# Designing an antibody Fv against a Zunongwangia hydrolase

The target is a carbon-nitrogen hydrolase family protein from Zunongwangia, possibly a single domain of it: MKIALAQLQSESGNIKANMAKHLDFITKAAKDKADFIVFPELSLTNYEPNLAKDLAFDENDGRLEIFKDYSAKYKIAIGLGLPLKMGNQIHIAMVIFKPKSNIQYYFKQYLHEDEVPFFSA

The starting binder is an antibody Fv: VH: QVQLVESGPGLVQPSQSLSITCTVSGFSLSSSKIHWVRQSPGKGLEWLGVIYPGGFTLYNAAFISRLSITKDNSKSQVFFKMNSLQPNDTAVYYCDRLRDSDDDDDYWGQGTLVTVSA VL: DVLMTQSPLSLPVSLGDQASISCRSSQTFPPELLDNAIEWYLQKPGQSPKLLIYKLSNRYYGVPDRFSGSGSGTDFTLKISRVEAEDLGVYYCFQGLYPPLTFGGGTKLEIK

Structure prediction before any mutation:
Amino acid sequence: MKIALAQLQSESGNIKANMAKHLDFITKAAKDKADFIVFPELSLTNYEPNLAKDLAFDENDGRLEIFKDYSAKYKIAIGLGLPLKMGNQIHIAMVIFKPKSNIQYYFKQYLHEDEVPFFSA
Amino acid sequence: QVQLVESGPGLVQPSQSLSITCTVSGFSLSSSKIHWVRQSPGKGLEWLGVIYPGGFTLYNAAFISRLSITKDNSKSQVFFKMNSLQPNDTAVYYCDRLRDSDDDDDYWGQGTLVTVSA
Amino acid sequence: DVLMTQSPLSLPVSLGDQASISCRSSQTFPPELLDNAIEWYLQKPGQSPKLLIYKLSNRYYGVPDRFSGSGSGTDFTLKISRVEAEDLGVYYCFQGLYPPLTFGGGTKLEIK
């Protein structure tokens, strides 16, 4: 199993630009025959606790479809970070895309003190 | 039953913007990607970009500075806008569904000719 | 960008002939990803392009079995076992794997 660790620097709150950066990294990892690429925590938004409510993705957010497509197209697993809204709660989530699989969500269990006002565990 | 129809201005003056509307029927824009491709005598078929069901766009880098693709799912319309046209932008412009890992279907519009006067 | 180069540019044939159209890519595609990469289109006069072959070698809906696709690495081929009048037009290869998606320059299949 070859794993690529993406050293992506996110632009504060700029989801569109950050998504484009993710796609570039995924394409490069696929050319290097990686089986899995992993991005930093909150990689789609940068670390922006104060903006979490405005930046949060919904479950089955349509913007995630391109990562599902890229995972299937390049036969690569993708792990990336985003704030995820579930009901009234916002989680720091790792989202996993695998070829021909449903999207999987994993929530940060142990929040830093500064994150507690903005996120749930 | 699936149909895509491009509607554009036909003639554009140099330096003006091009706007084309793609109207779709027989499927939902909330479930399908729409690509834009143009065809010219000098450059053949060129892929311009794609809009995803959720609204995310990916553009050909050669056009990204002057191209905008948007849509209105409730109207079944995709909007193509390209700025600063030159005579070598004269082409037939298509909106289409391209077959890929997420879409088993391939459908092209009839195309609309855009002429940029010299 | 992945450049797709077709040859020949023009292919004159008689009806009933076998035809072979070549497409070469400027970079290799991983073998496990070829089935997502290489497609062939036919454009008849006055029409938009129509998909013939996808996933390197699969015929699209309604495409006769006289059409076949093959290839590996950077070299891809479309063959027509017995050319019919309805097969005349311009053939394009296409790669759909790496943005920007790119088409070959076309091969015109025409009567001698």

The site centres on the target helix running from Glu65 to Tyr74, with Lys75 just beyond it and a second helix bearing Met19, Leu23, Thr27 and Lys31 alongside. The heavy chain sits near Ile66 and Asp69, the light chain near Lys73 to Lys75. Numbering is sequential along each chain.

All structures and outcomes here are model predictions, not measurements. Each round alters the best design so far, called the template.

## Around target Lys73 and Asp69

Round 1 makes light-chain G96F, where the glycine only grazes target Lys73. What does this do to target engagement?

Prediction: probably stronger engagement, so this becomes the template. Phe96 hydrogen-bonds to Lys73 through its backbone. Light-chain Asn36 gains contacts with target Ala72 and Lys73, while light-chain Tyr98 leaves Thr27. Replacing a flexible glycine may favor a better-fitting loop shape.

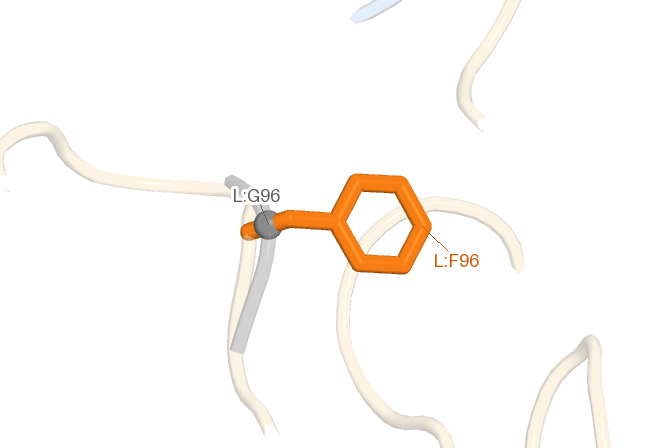
Light-chain G96F, with the old side chain gray and the new one orange; target residues, blue in these close-ups, are too distant to appear here. Only one of the repeated predictions is pictured each time, with dashes for its possible hydrogen bonds; some don't hold up in repeat predictions, and the text doesn't count them.

Round 2 makes heavy-chain K33R at a lysine that forms a salt bridge with target Asp69. Is it a help, a hindrance or neither?

Prediction: neither, really, and the template stays. Arginine keeps the bridge and also lies against Asp69, so either positive side chain seems to serve.

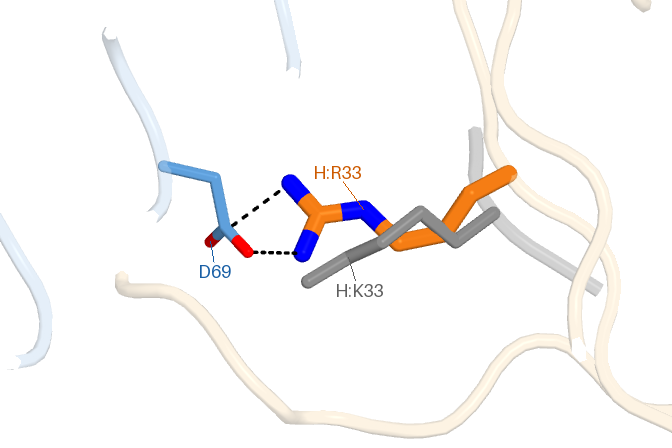
Heavy-chain K33R beside target Asp69.

Round 3 combines light-chain E32Q, L33Y and F96W. Glu32 and Phe96 make backbone hydrogen bonds to target Lys75 and Lys73 respectively, and Leu33 rests on Tyr74 and Lys75. True or false: these substitutions boost affinity?

Prediction: false; affinity falls sharply. Gln32 keeps its bond, but Tyr33 trades Lys75 for Ala30 and Trp96 touches Lys73 without bonding. Light-chain Asn36 also loses its bond to Ala72. The larger rings may displace the loops, though no substitution is isolated.

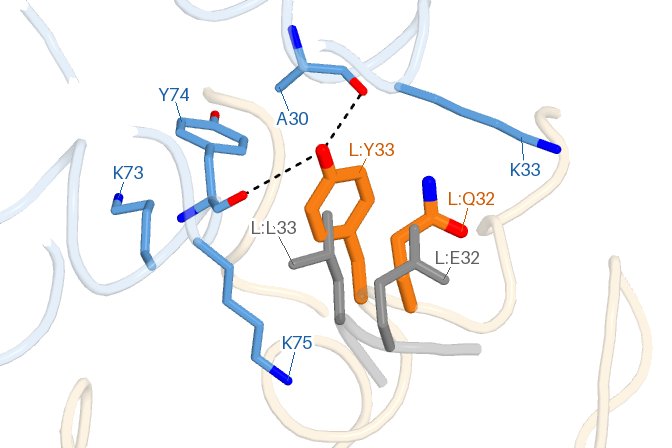
Light-chain L33Y and E32Q with target Ala30, Lys33, Lys73, Tyr74 and Lys75.

Round 4 makes heavy-chain Y52R. The tyrosine lies against target Ile66 and Asp69 and hydrogen-bonds to the latter. Should binding rise or fall relative to the template?

Prediction: it falls steeply, and no reliable complex emerges. A positive charge near Asp69 sounds attractive, but flexible arginine probably cannot replace a ring that both covers Ile66 and positions a hydroxyl.

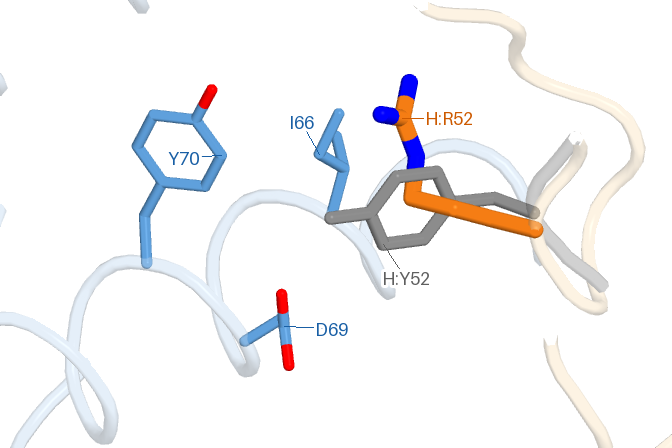
Heavy-chain Y52R laid onto the template's pose, near target Ile66, Asp69 and Tyr70.

## The rim of the site and CDR-H3

Round 5 joins heavy-chain S101K with light-chain L33A and N36L. Ser101 has no steady contact, Leu33 covers target Tyr74 and Lys75, and Asn36 bonds to the backbone of Ala72 and Lys73. What binding outcome is expected?

Prediction: greatly diminished binding, with no dependable placement. Alanine offers less surface, leucine's side chain cannot hydrogen-bond, and lysine adds charge near a lysine-rich patch. Any of these could contribute.

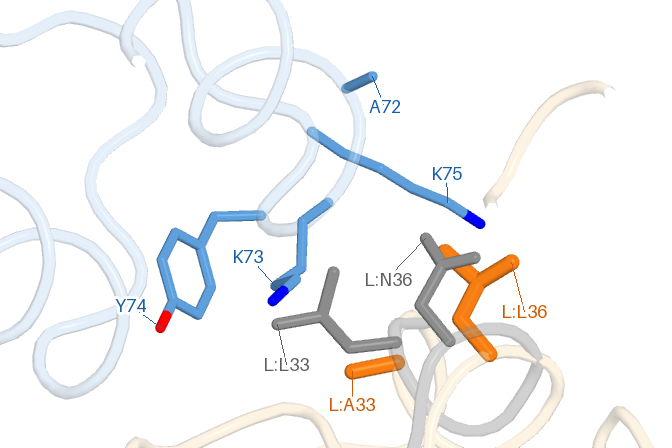
Light-chain N36L and L33A laid onto the template's pose, near target Ala72, Lys73, Tyr74 and Lys75.

Round 6 makes heavy-chain F56A and D102W with light-chain L33E. Phe56 covers target Met19, Ala20, Leu23 and Ile66, Asp102 lacks a lasting contact, and Leu33 meets Tyr74 and Lys75. Does this variant gain or lose affinity?

Prediction: it loses a great deal, and its position is uncertain. Removing two hydrophobic contacts is a plausible cause, although the tryptophan may matter too.

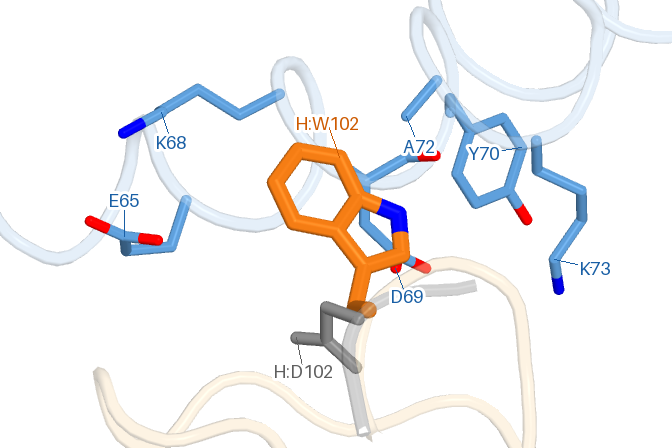
Heavy-chain D102W laid onto the template's pose, near target Glu65, Lys68, Asp69, Tyr70, Ala72 and Lys73.

Round 7 makes heavy-chain D103S with light-chain F96G and P99L. Asp103 has no regular partner, Phe96 bonds to target Lys73, and Pro99 brushes Tyr70 and Tyr74. What follows for engagement?

Prediction: probably no change, so the template stands. Ser103 stays free, Leu99 skims Tyr70, and Gly96 loses the bond, while light-chain Tyr98 regains Thr27. The other substitutions may offset the reversal of round 1, but the contacts do not settle this.

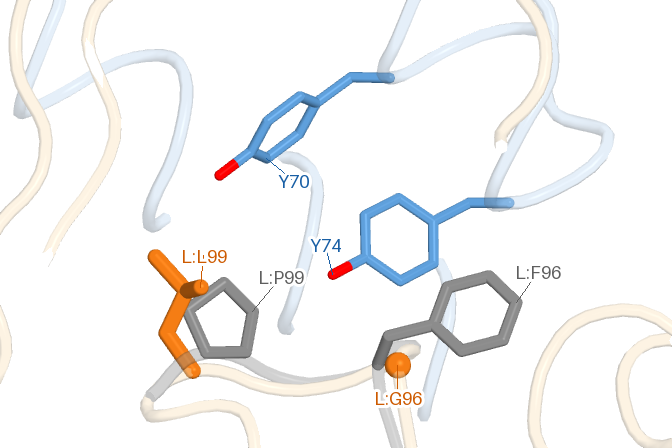
Light-chain P99L and F96G with target Tyr70 and Tyr74.

Round 8 makes heavy-chain D102Y with light-chain L56N and N58E. None of the old residues touches the target consistently. Help, hindrance or neither?

Prediction: a help, and all three enter the template. Tyr102 settles against target Lys68, Ala72 and Lys100, and heavy-chain Ser101 reaches Ala72. The light-chain pair remains out of contact. A ring suits alanine and the hydrocarbon stems of lysines, making Tyr102 a plausible contributor, though it is not tested alone.

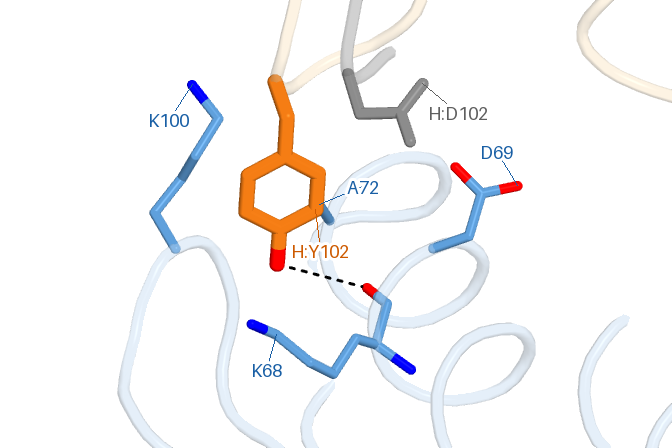
Heavy-chain D102Y with target Lys68, Asp69, Ala72 and Lys100.

Round 9 combines heavy-chain Y52R and Y102W with light-chain P99H. Tyr52 meets target Ile66 and Asp69, Tyr102 meets Lys68, Ala72 and Lys100, and Pro99 grazes Tyr70, Lys73 and Tyr74. True or false: affinity goes up?

Prediction: false; it drops sharply, without a credible pose. Y52R does that alone in round 4, so little can be inferred about its companions.

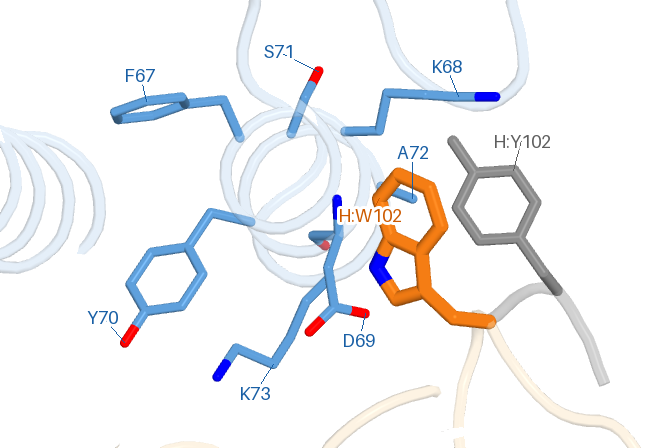
Heavy-chain Y102W laid onto the template's pose, beside target Phe67 through Lys73.

Round 10 makes heavy-chain S101P at a serine touching target Ala72. Would this raise or lower binding?

Prediction: most likely neither, and serine stays. Proline contacts Ala72 and Lys73, and its backbone bonds to target Lys100. Extra contacts evidently need not improve a design.

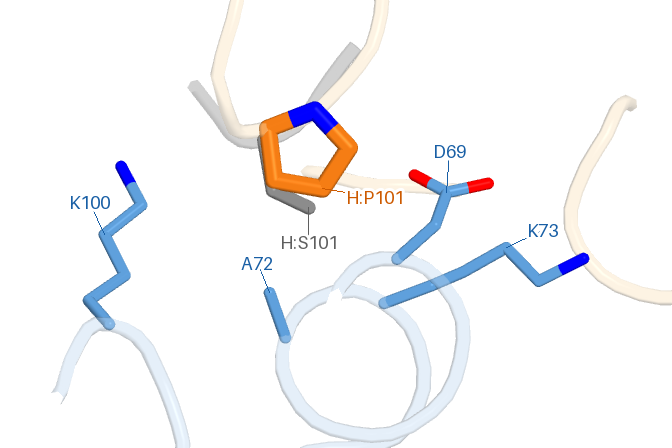
Heavy-chain S101P with target Asp69, Ala72, Lys73 and Lys100.

## CDR-L3 and CDR-H2

Round 11 makes heavy-chain K33R and S101E with light-chain Y98W. Lys33 pairs with target Asp69, Ser101 touches Ala72, and Tyr98 rests on Lys31 and Tyr74. What should happen to binding?

Prediction: probably diminished binding. Arg33 and Glu101 keep their partners, and Trp98 adds Thr27 and Ala30. However, heavy-chain Tyr52 loses its hydrogen bond to Asp69, and light-chain Asp35 its salt bridge with Lys75. These polar losses may outweigh the added packing.

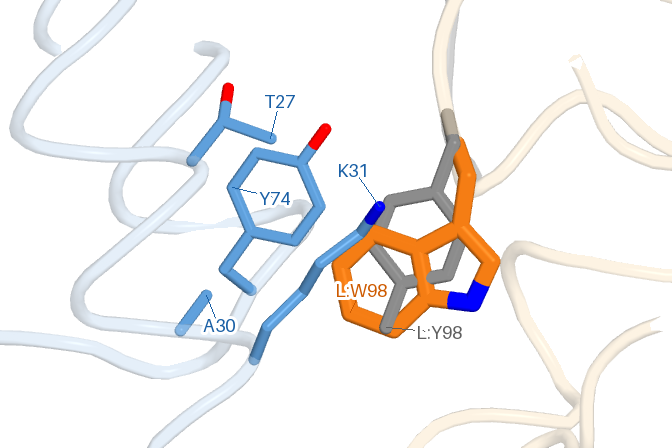
Light-chain Y98W with target Thr27, Ala30, Lys31 and Tyr74.

Round 12 makes heavy-chain P53A with light-chain N36Y and L97P. Pro53 touches target Glu65, Asn36 bonds to Ala72 and Lys73, and Leu97 lies against Lys73 and Tyr74, bonding to both through its backbone. Is affinity gained or lost?

Prediction: much is lost, and no convincing complex forms. Proline lacks a backbone NH and tyrosine is much bulkier than asparagine, so either could disrupt the bonding at the helix end.

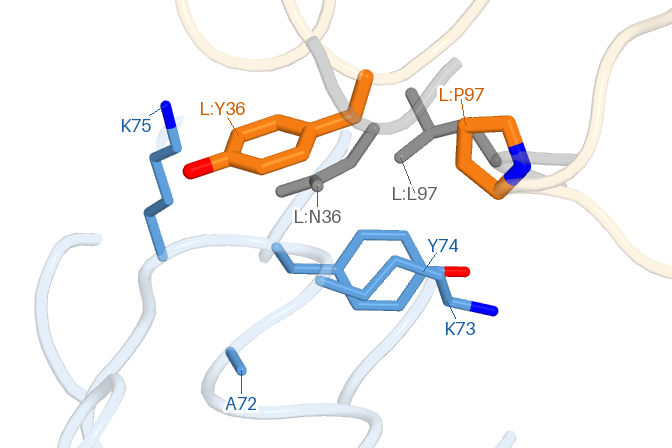
Light-chain N36Y and L97P laid onto the template's pose, near target Ala72, Lys73, Tyr74 and Lys75.

Round 13 makes heavy-chain S30T, P53G and F56Y. Ser30 has no steady partner, Pro53 touches target Glu65, and Phe56 covers Met19, Leu23 and Ile66. How does engagement respond?

Prediction: it probably strengthens, giving a new template. Gly53 forms a backbone hydrogen bond to Glu65, which heavy-chain Tyr52 now touches too. Tyr56 keeps the hydrophobic patch covered, and Thr30 stays free. Glycine's backbone NH may explain the gain, but the three share the credit.

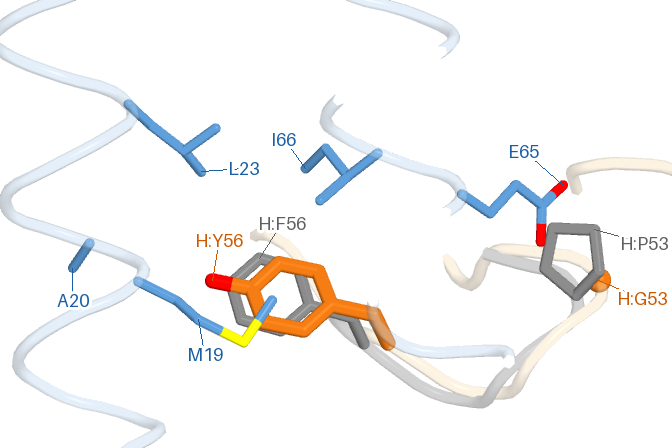
Heavy-chain F56Y and P53G with target Met19, Ala20, Leu23, Glu65 and Ile66.

Round 14 makes heavy-chain G54V and Y102F with light-chain L97R. Gly54 bonds to target Glu65, Tyr102 meets Lys68, Ala72 and Lys100, and Leu97 holds Lys73 and Tyr74. Do these help, hinder or do neither?

Prediction: they hinder, and the binder adopts a different pose. Val54 meets target Lys16 and Met19, and Phe102 moves to the region around Asn60 to Glu65. Arg97 bonds to the backbone of target Lys98, Pro99 and Ser101, but sits near the like charge of Lys68. The shift obscures each substitution's role.

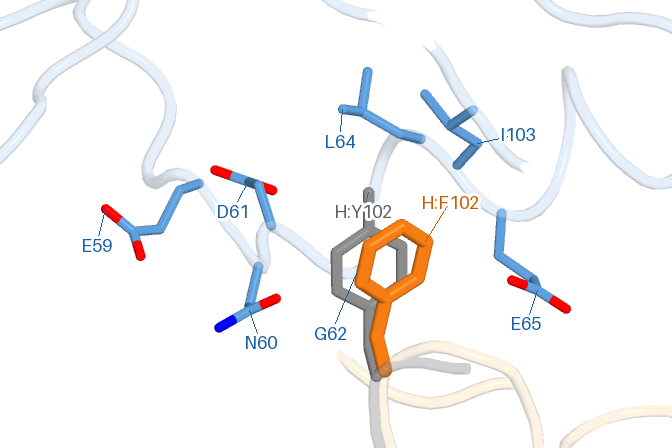
Heavy-chain Y102F, with the old binder laid onto the new pose, near target Glu59, Asn60, Asp61, Gly62, Leu64, Glu65 and Ile103.

Round 15 makes heavy-chain Y52G and G53N with light-chain D35S. Tyr52 spans target Glu65, Ile66 and Asp69, Gly53 bonds to Glu65, and Asp35 pairs with Lys75. True or false: affinity increases?

Prediction: false; it declines greatly. Gly52 and Asn53 make no lasting contact, Ser35 only brushes Lys75, and heavy-chain Tyr102 loses Ala72 and Lys100. Removing several anchors together probably loosens the interface.

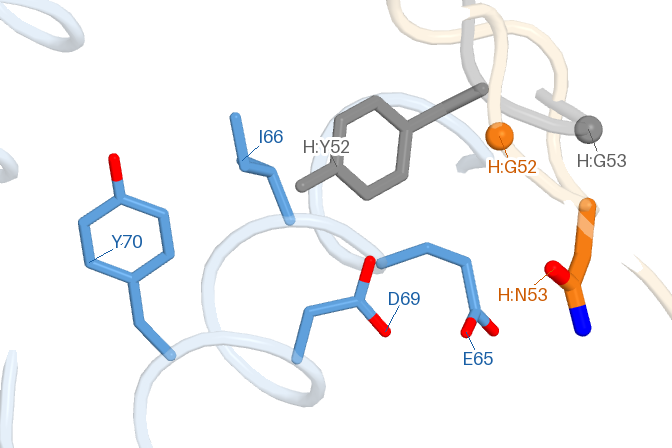
Heavy-chain Y52G and G53N with target Glu65, Ile66, Asp69 and Tyr70.

## What the target wants

The best design comes from round 13 and is predicted to bind far better than the start, with a confidently modelled interface. It carries heavy-chain S30T, P53G, F56Y and D102Y, and light-chain L56N, N58E and G96F.

Its sequence is: VH: QVQLVESGPGLVQPSQSLSITCTVSGFSLTSSKIHWVRQSPGKGLEWLGVIYGGGYTLYNAAFISRLSITKDNSKSQVFFKMNSLQPNDTAVYYCDRLRDSYDDDDYWGQGTLVTVSA VL: DVLMTQSPLSLPVSLGDQASISCRSSQTFPPELLDNAIEWYLQKPGQSPKLLIYKNSERYYGVPDRFSGSGSGTDFTLKISRVEAEDLGVYYCFQFLYPPLTFGGGTKLEIK

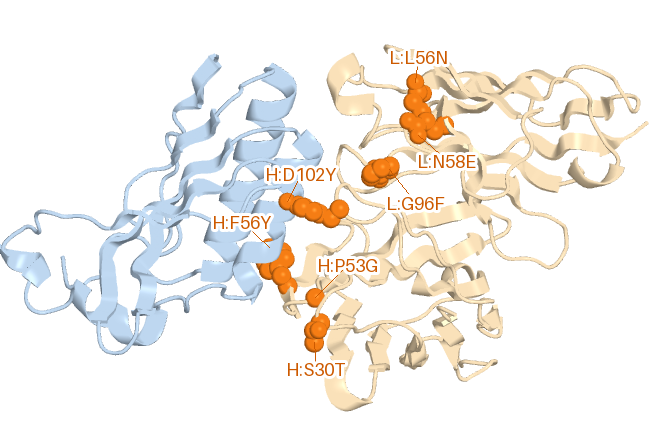
The final complex, with the target pale blue, the binder pale orange and side chains that differ from the start as orange spheres.

On the heavy chain, the predictions favor Tyr52 against target Ile66 and Asp69, with a positive residue at 33 pairing with Asp69. They also favor glycines at 53 and 54 bonding to Glu65, an aromatic ring at 56 over Met19, Leu23 and Ile66, and Tyr102 against Lys68, Ala72 and Lys100.

On the light chain, they favor Leu33, Leu97 and Tyr98 around target Tyr74, Asp35 opposite Lys75, and Asn36 bonding to the backbone of Ala72 and Lys73. Phe96 helps in its original setting but may be replaceable.

The clearest thing to avoid is arginine at heavy-chain 52. Less certainly, because the evidence comes from combined substitutions, the predictions disfavor shrinking the hydrophobic anchors, replacing light-chain Leu33, Asn36 or Leu97, and adding bulk at the cost of hydrogen bonds and salt bridges.